# Editing an antibody against SdhE, round by round

The target is FAD assembly factor SdhE from Rhodobacterales: MIEAEDARLKRMSMRSWRRGTKEMDLILGPWSDAHLAGLSEERLALYDSLLNENDQDLLPWVLGQREPPAHLAALIAEIGAFARSRLAR

The starting antibody Fv, with heavy (H:) and light (L:) chains each numbered sequentially and target residues left unprefixed, is: VH: EVQLVESGGGLVKPGGSLKLSCAASGFTFSSYWMSWVRQTPEKRLEWVAMIDNSGSSTYYPDSVKGRFTISRDNAKNTLYLQMSSLRSEDTAMYYCARNSILIYFDYWGQGTLVTVSA VL: DIQMTQSPASQSASLGESVTITCLASQTIEFFLAWYQQKPGKSPQLLIYAASSLADGVPSRFSGSGSGTKFSFKISSLQAEDFVSYYCQQSYDWPLTFGGGTKLEIK

This is the structural model for those sequences.
């Protein structure tokens, strides 16, 4: 792993865990821990753009209360499904 | 504002059946997992059923599994609980509850009383 | 099943005092612990989620702490409306389970 890529992943991990609400921390943080290192560059750039959105938009999108932007819709759905499926069963 | 309104409670004899309804408003019902939670006369809280947002997966504790069926009609914004083979220990206030994405009960209805008595 | 042992079952206190309520889990639940308040004749209301995060609109005199198996809920500067019942609940694993409740009474 090159030094610049490692620093990028660390910043994205921090941005995932350090949201404005604990609910968003617990939605994005665990997803990033499980997936961030394994993302292709295309999906990493997509997630980076998702992290730039504010929580007032992200939370309704993840909950399915509002339609997300088309380019984020599949990733938002993945994140929501992961959050809902965390129970060990 | 989120509103959950239960109905269908009443007096029923042991072995009987009853179907509860919960009318939801003020949020996108089809986006949330929903639960039924009951409170006994001794004030103990017990989760009794959960259903995913599409209705395809349901979950129950062993105490009611096989006797209770949770269902939903997303077109009508309504949650249901079909109870059968009722026992005296099923006597409780039954609450409709919305699950947060992290599986807490973030909104509750006012409840509907079910009394199972000979 | 994960058993939640809540203590005390009842607690007396005076206005302006602080109280602490404890929940013990029979196995680790990490931080997947919520606290609810229930006023007489009303349904429960979420106060705290994820062990320590206040739900929207909840006064800052309420706080929660802990992780793993031991959790604490504290009310600072008790107000008259706080003398009601409180419940913890774990959402770590099936089945979802509650503590037995604590009734807080004015001295």

All structures and outcomes here are computed predictions, not laboratory measurements.

## Round 1

Q: L:Phe32 rests against Arg86, while L:Tyr92 only grazes Arg86 and Leu87. What happens with L:Phe32 to Asp and L:Tyr92 to Ile?

A: Predicted binding is sharply reduced, so the starting design stays. The model cannot place the variant reliably. Aspartate could pair with arginine in principle, but losing both aromatic rings may cost more than the charge offers.

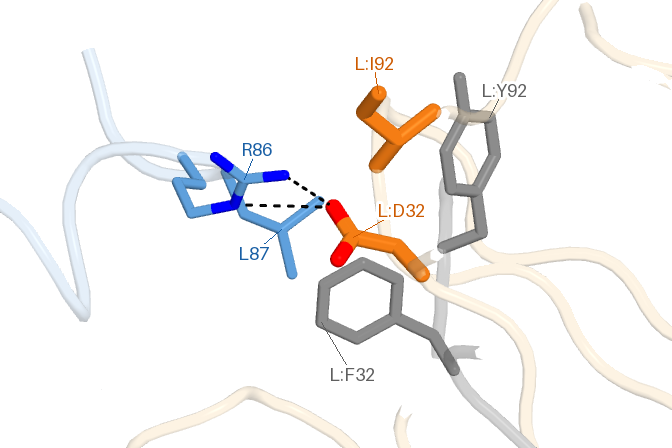
L:Phe32 to Asp and L:Tyr92 to Ile near Arg86 and Leu87, with old side chains gray, new ones orange and target residues blue. These views use one predicted model apiece and draw its polar contacts as dashes; the text goes by what most predictions agree on, which may be fewer bonds.

## Round 2

Q: H:Leu102 lies against Glu23 and Leu26, its backbone hydrogen-bonded to Arg86, and L:Trp94 covers Leu87. How do H:Leu102 to Trp and L:Trp94 to Asp fare?

A: The variant ranks far lower and is dropped. No trustworthy binding mode emerges. Tryptophan may crowd the leucine's space, and aspartate is a poor partner for greasy Leu87.

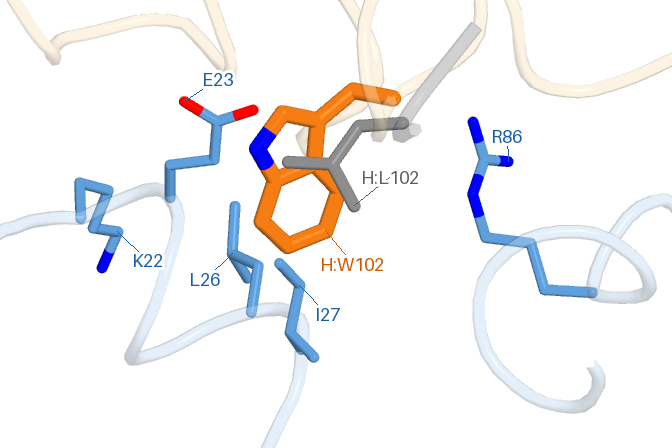
H:Leu102 to Trp, overlaid on the earlier pose, with Glu23, Leu26, Ile27 and Arg86.

## Round 3

Q: H:Tyr32 touches Leu63 and hydrogen-bonds to Gln65. What if H:Tyr32 to Asp joins H:Leu102 to His, at the Glu23, Leu26 and Arg86 contact?

A: The pair is predicted to impair binding and is not kept. The antibody docks differently, with H:His102 against Ala74 and H:Asp32 lacking a consistent partner. Replacing both with more polar residues may undermine the original fit.

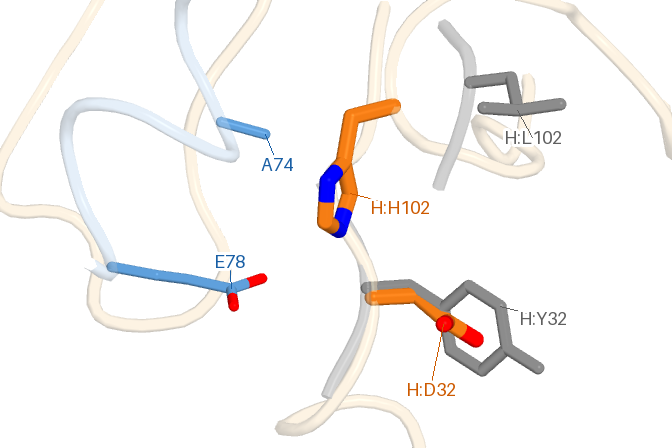
H:Leu102 to His and H:Tyr32 to Asp near Ala74 and Glu78, with the old binder overlaid on the new pose.

## Round 4

Q: H:Tyr32 meets Leu63 and Gln65, L:Phe32 meets Arg86, and L:Ala50 sits against Lys22. What comes of H:Tyr32 to Ser, L:Phe32 to Tyr and L:Ala50 to Glu?

A: By the model, this design is much less likely to bind, and it is set aside. Its placement is uncertain. Glutamate might suit Lys22 in charge yet be too long for alanine's spot, though this round cannot separate the edits.

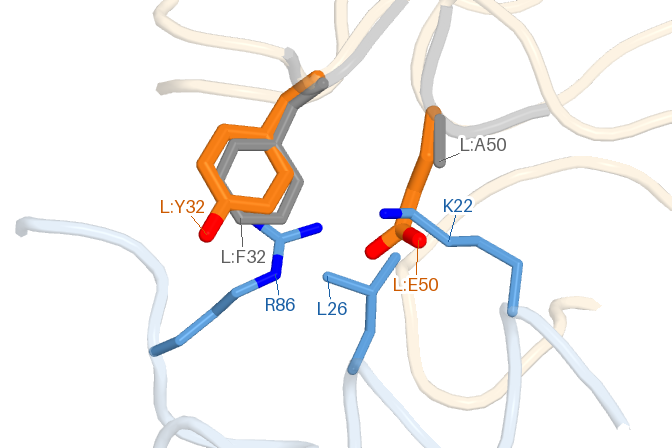
L:Phe32 to Tyr and L:Ala50 to Glu, overlaid on the earlier pose, with Lys22, Leu26 and Arg86.

## Round 5

Q: L:Phe32 leans on Arg86 and L:Ser53 on Lys22. What do L:Phe32 to Tyr and L:Ser53 to Asp do?

A: Predicted binding is improved, and both edits enter the best design so far. L:Tyr32 reaches Leu26 as well as Arg86. L:Asp53 keeps the Lys22 contact and hydrogen-bonds to the backbone of Lys22 and Glu23. Elsewhere, L:Tyr49 gains a hydrogen bond to Glu23 and the L:Tyr92 backbone gains one to Arg86, while H:Ser31 loses its bond to Arg84.

Aspartate is a good acceptor for backbone NH groups near the start of a helix, which may outweigh repulsion from nearby Glu23. Either edit could be responsible for the gain.

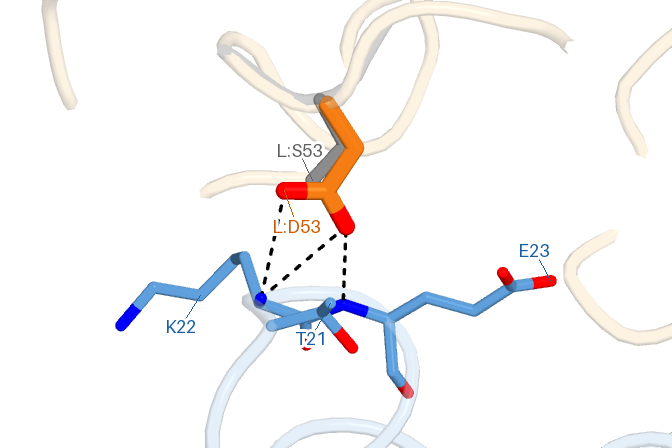
L:Ser53 to Asp beside Thr21, Lys22 and Glu23, with the old binder overlaid on the new pose.

## Round 6

Q: H:Trp33 lies against Arg84, and L:Trp94 now both touches Leu87 and hydrogen-bonds to its backbone. What about H:Trp33 to Phe with L:Trp94 to Leu?

A: The design ranks higher, and both edits carry forward. H:Phe33 still meets Arg84, L:Leu94 still meets Leu87 without the hydrogen bond, and the H:Ser31 backbone bond to Arg84 returns. Smaller hydrophobic side chains may let the surfaces settle together more easily.

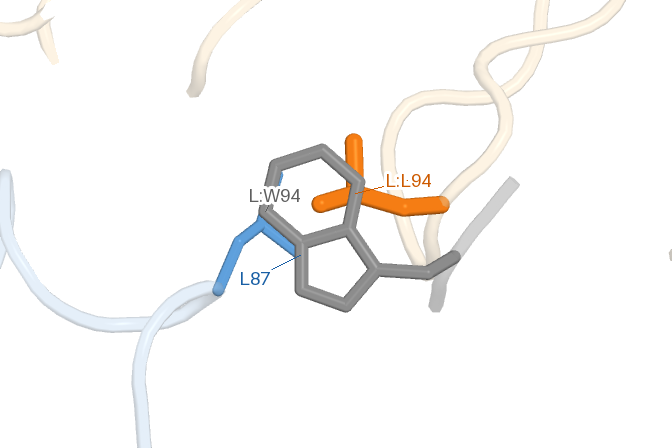
L:Trp94 to Leu beside Leu87.

## Round 7

Q: L:Tyr32 spans Leu26 and Arg86, and L:Ala50 adjoins Lys22. How does the model treat L:Tyr32 to Trp plus L:Ala50 to Arg?

A: It predicts greatly impaired binding, so neither is kept. The complex has no dependable arrangement. Arginine brings bulk and positive charge next to Lys22. Since glutamate here also belonged to a much lower-ranked variant, size may matter more than charge.

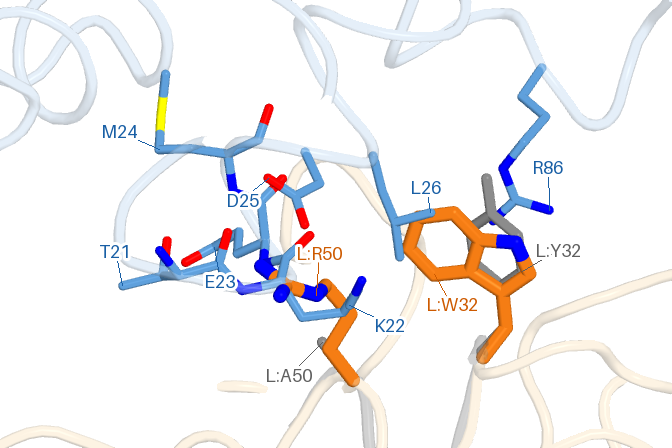
L:Tyr32 to Trp and L:Ala50 to Arg, overlaid on the earlier pose, with Lys22, Leu26 and Arg86.

## Round 8

Q: The H:Ser31 backbone hydrogen-bonds to Arg84, and L:Leu94 touches Leu87. Where do H:Ser31 to Asp and L:Leu94 to Val lead?

A: Predicted binding is essentially unchanged, and the round 6 design stays. H:Asp31 keeps the bond, which needs no particular side chain. The shorter L:Val94 only brushes Leu87, apparently at little cost.

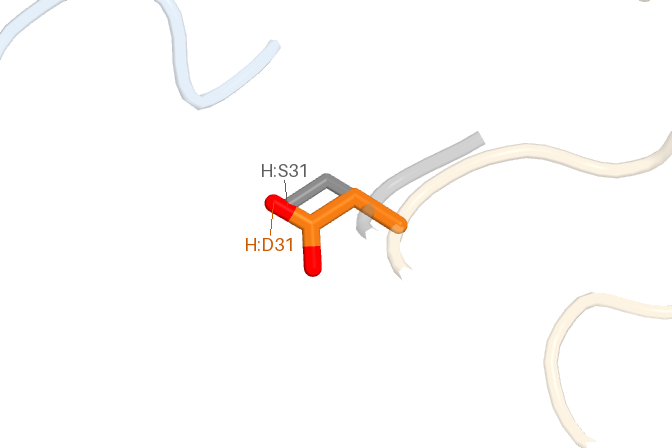
H:Ser31 to Asp, with no target residue near enough to draw.

## Round 9

Q: L:Phe31 sits against Lys22, and L:Asp93 skims Leu87. What follows from L:Phe31 to Pro and L:Asp93 to Tyr?

A: The variant ranks lower and is discarded. L:Pro31 touches Leu26 instead of Lys22, while L:Tyr93 stays marginal. L:Tyr49 and L:Asp53 lose their hydrogen bonds to Glu23, and L:Asp53 loses touch with Thr21. Rigid proline may reshape its loop and disturb these neighbors.

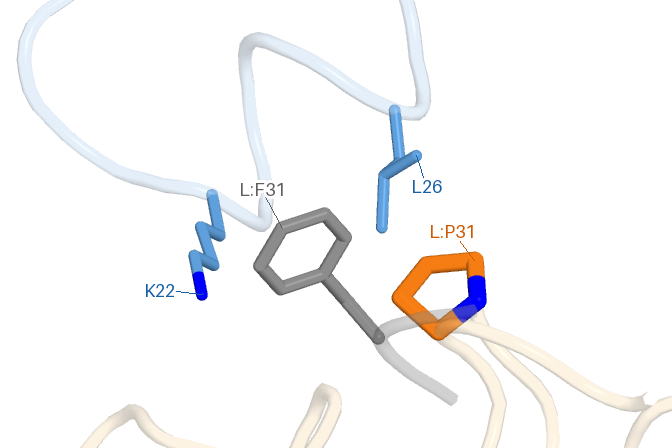
L:Phe31 to Pro beside Lys22 and Leu26.

## Round 10

Q: H:Ile101 nestles among Ile27, Leu63, Gly80, Ala83 and Arg84. L:Tyr32 meets Leu26 and Arg86, and the L:Tyr92 backbone bonds to Arg86. What of H:Ile101 to Glu, L:Tyr32 to Phe and L:Tyr92 to Phe?

A: Predicted binding drops steeply, and all three are left behind. The model finds no convincing docking. Burying glutamate in a largely hydrophobic pocket seems the likeliest cause, though the lost tyrosine hydroxyls may contribute.

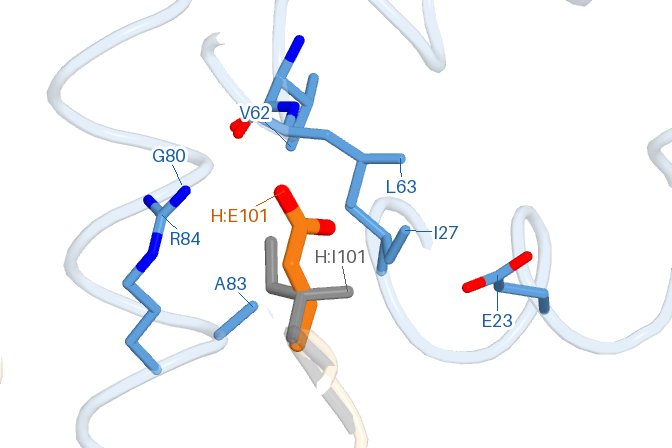
H:Ile101 to Glu, overlaid on the earlier pose, with Ile27, Leu63, Ala83 and Arg84.

## Round 11

Q: H:Ile103 touches Leu87, L:Phe31 touches Lys22, and L:Tyr32 touches Leu26 and Arg86. How do H:Ile103 to Thr, L:Phe31 to Gln and L:Tyr32 to Trp work together?

A: They rank about level with the best design so far and are not adopted. H:Thr103 keeps Leu87 and hydrogen-bonds to Arg86. L:Gln31 touches Leu26 and hydrogen-bonds to Lys22, as does L:Ser52, but the L:Tyr49 and L:Asp53 bonds to Glu23 vanish. Gains and losses may cancel.

L:Trp32 keeps the tyrosine's contacts, which points to L:Arg50 as the likelier problem in round 7.

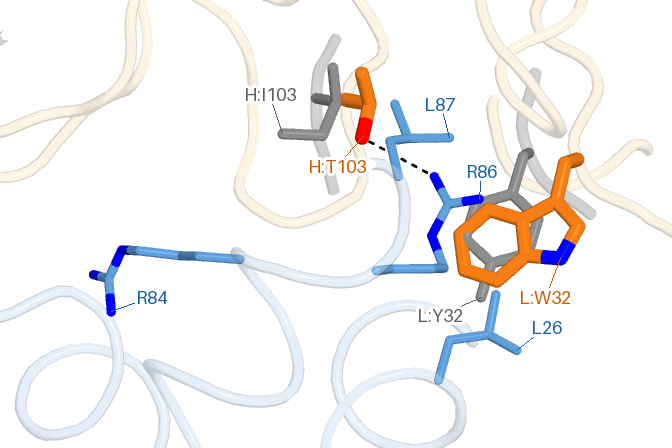
L:Tyr32 to Trp and H:Ile103 to Thr with Leu26, Arg86 and Leu87.

## Round 12

Q: H:Tyr104 hardly reaches Glu23, and L:Leu94 rests on Leu87. What is the effect of H:Tyr104 to Ile and L:Leu94 to Trp?

A: The design is far less likely to bind, by the model, and is not retained. H:Ile104 has no stable partner, while L:Trp94 touches Leu87 and regains the bond to its backbone. These contacts explain little. Since earlier designs accommodated L:Trp94, H:Tyr104 may be important, perhaps in supporting its loop.

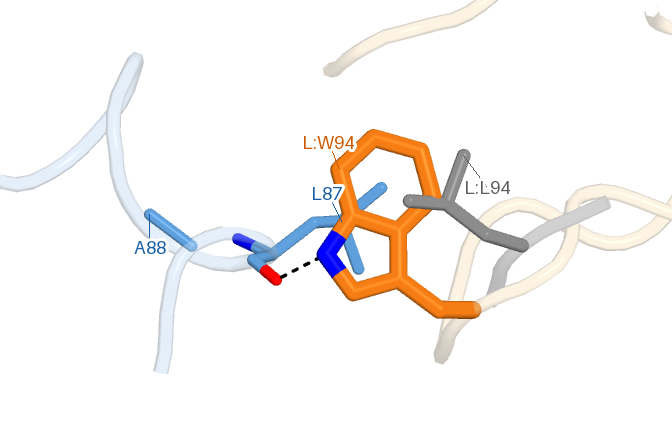
L:Leu94 to Trp beside Leu87 and Ala88.

## Round 13

Q: H:Tyr32 hydrogen-bonds to the Leu63 backbone, L:Phe31 touches Lys22, and the L:Ser91 backbone bonds to Arg86. What happens with H:Tyr32 to Ser, L:Phe31 to Ile and L:Ser91 to Trp?

A: The trio is predicted to improve binding and yields the best design so far. L:Trp91 keeps the backbone bond and reaches Leu26, while L:Ile31 touches both Lys22 and Leu26. H:Ser32 only skims Gln65, but H:Thr28 and H:Ser31 gain hydrogen bonds to Gln65 and Gly64, respectively. L:Tyr32 gives up Leu26, and L:Tyr49 loses its bond to Glu23.

Better hydrophobic cover of Leu26 and a closer heavy-chain loop are both plausible reasons. With H:Ser32 and L:Tyr32 now accommodated, L:Glu50 becomes the main suspect in round 4.

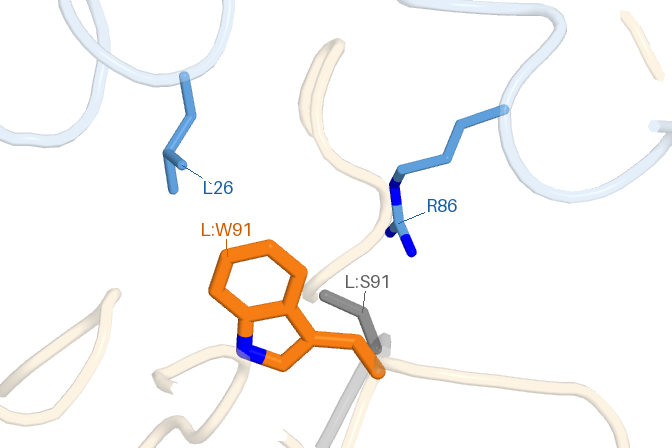
L:Ser91 to Trp beside Leu26 and Arg86.

## Round 14

Q: L:Asp53 touches Lys22 and hydrogen-bonds to its backbone, and L:Asp93 grazes Leu87. How do L:Asp53 to Leu and L:Asp93 to Phe compare?

A: They rank much lower, so both aspartates stay. The binding mode becomes unclear. Leucine's side chain cannot accept the hydrogen bond, which may matter, though the edit at L:93 could also hurt.

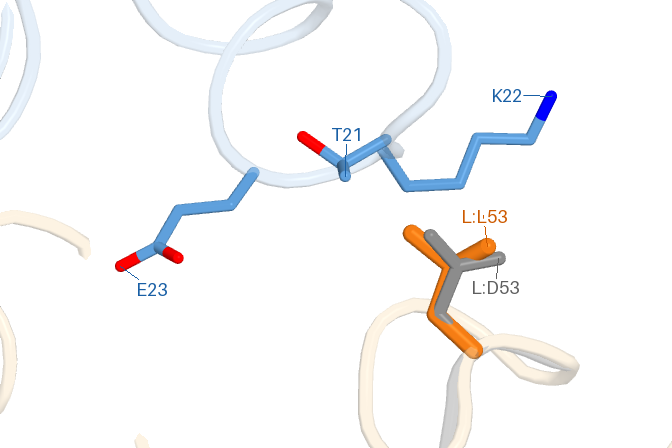
L:Asp53 to Leu, overlaid on the earlier pose, with Thr21, Lys22 and Glu23.

## Round 15

Q: H:Leu102 meets Glu23 and Leu26, and both its backbone and that of L:Tyr92 bond to Arg86. What about H:Leu102 to Ile and L:Tyr92 to Ile?

A: Predicted binding is heavily reduced, and the pair is dropped. The model is unsure where the antibody sits. Isoleucine branches close to the backbone and might, at either position, distort the loops holding Arg86.

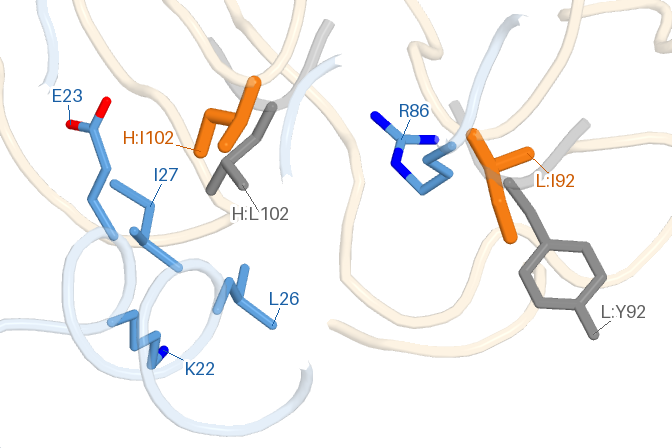
H:Leu102 to Ile and L:Tyr92 to Ile with Glu23, Leu26 and Arg86.

## Round 16

Q: H:Tyr104 brushes Glu23, while the framework residue L:Tyr49 lies against Lys22 and Glu23. What do H:Tyr104 to Arg and L:Tyr49 to Phe bring?

A: The variant ranks far lower and goes no further. No reliable complex is predicted, although arginine could complement Glu23. Losing the ring at H:104 or the hydroxyl at L:49 might be responsible.

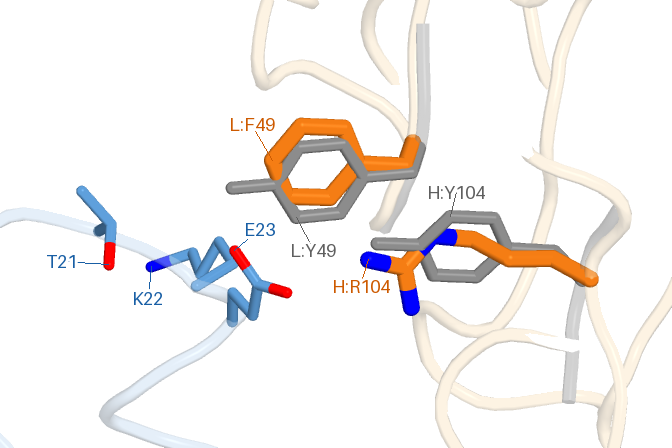
L:Tyr49 to Phe and H:Tyr104 to Arg, overlaid on the earlier pose, with Thr21, Lys22 and Glu23.

## Round 17

Q: H:Tyr104 and L:Asp93 make only glancing contact with Glu23 and Leu87, respectively. How do H:Tyr104 to Glu and L:Asp93 to Leu turn out?

A: They are predicted to impair binding severely and are not kept. H:Glu104 finds no lasting partner, and L:Leu93 remains peripheral. L:Tyr32 regains Leu26, but H:Thr28 loses its backbone bond to Gln65 and L:Tyr49 leaves Lys22. These shifts hardly explain so large a drop, so either original residue may help shape its loop.

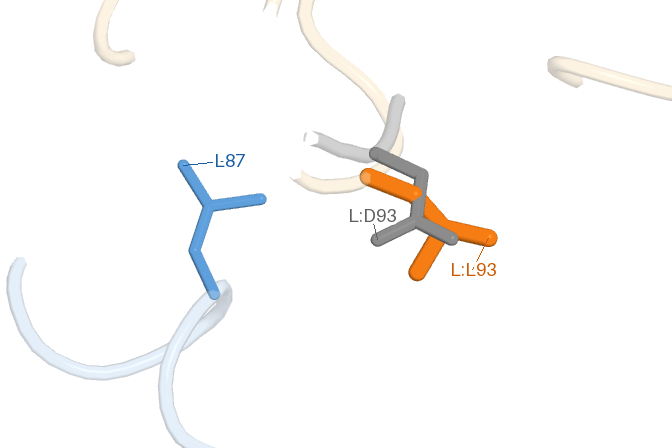
L:Asp93 to Leu beside Leu87.

## Round 18

Q: H:Ser31 engages Gly64 and Arg84, H:Leu102 engages Glu23, Leu26 and Arg86, and L:Tyr49 touches Lys22 and Glu23. What comes of H:Ser31 to Val, H:Leu102 to Tyr and L:Tyr49 to Phe?

A: By the model, binding is much less likely, and the edits are discarded. The docking is again uncertain. Every replacement of H:Leu102 belongs to a lower-ranked variant, suggesting a shape-sensitive site, though none was tested alone.

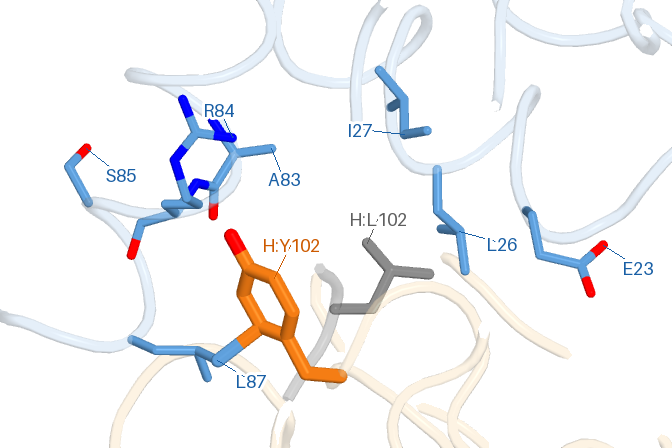
H:Leu102 to Tyr with Glu23, Leu26, Ile27 and Ala83.

## What this target wants

The best design overall comes from round 13 and includes the edits of rounds 5 and 6. It ranks far higher than the start, with a confidently predicted interface.

Its sequence is: VH: EVQLVESGGGLVKPGGSLKLSCAASGFTFSSSFMSWVRQTPEKRLEWVAMIDNSGSSTYYPDSVKGRFTISRDNAKNTLYLQMSSLRSEDTAMYYCARNSILIYFDYWGQGTLVTVSA VL: DIQMTQSPASQSASLGESVTITCLASQTIEIYLAWYQQKPGKSPQLLIYAASDLADGVPSRFSGSGSGTKFSFKISSLQAEDFVSYYCQQWYDLPLTFGGGTKLEIK

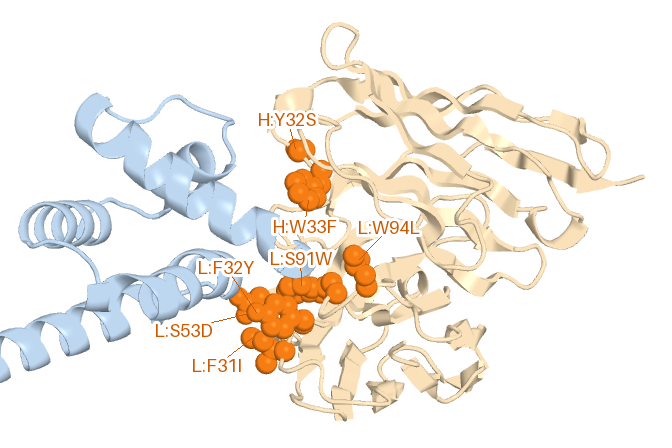
The whole final complex, with the target pale blue, the binder pale orange and side chains that differ from the start as orange spheres.

The predictions favor a hydrophobic center. H:Ile101 fits among Ile27, Val62, Leu63, Ala83 and Arg84, while H:Leu102, L:Ile31 and L:Trp91 cover Leu26. H:Ile103 and L:Leu94 meet Leu87, and aromatic rings at H:33 and L:32 lie against Arg84 and Arg86.

Hydrogen bonds surround this center. The backbones of H:Leu102, L:Trp91 and L:Tyr92 hold Arg86, and H:Thr28 and H:Ser31 engage Gln65 and Gly64. At Lys22, the model favors L:Tyr49, a small residue at L:50 and an acceptor such as aspartate at L:53.

Because edits always came in groups, the cautions are inferences. The predictions argue against charge at H:101, long side chains at L:50 and replacing H:Leu102 or L:Tyr92. They also favor keeping H:Tyr104 and L:Asp93, despite how little either touches the target.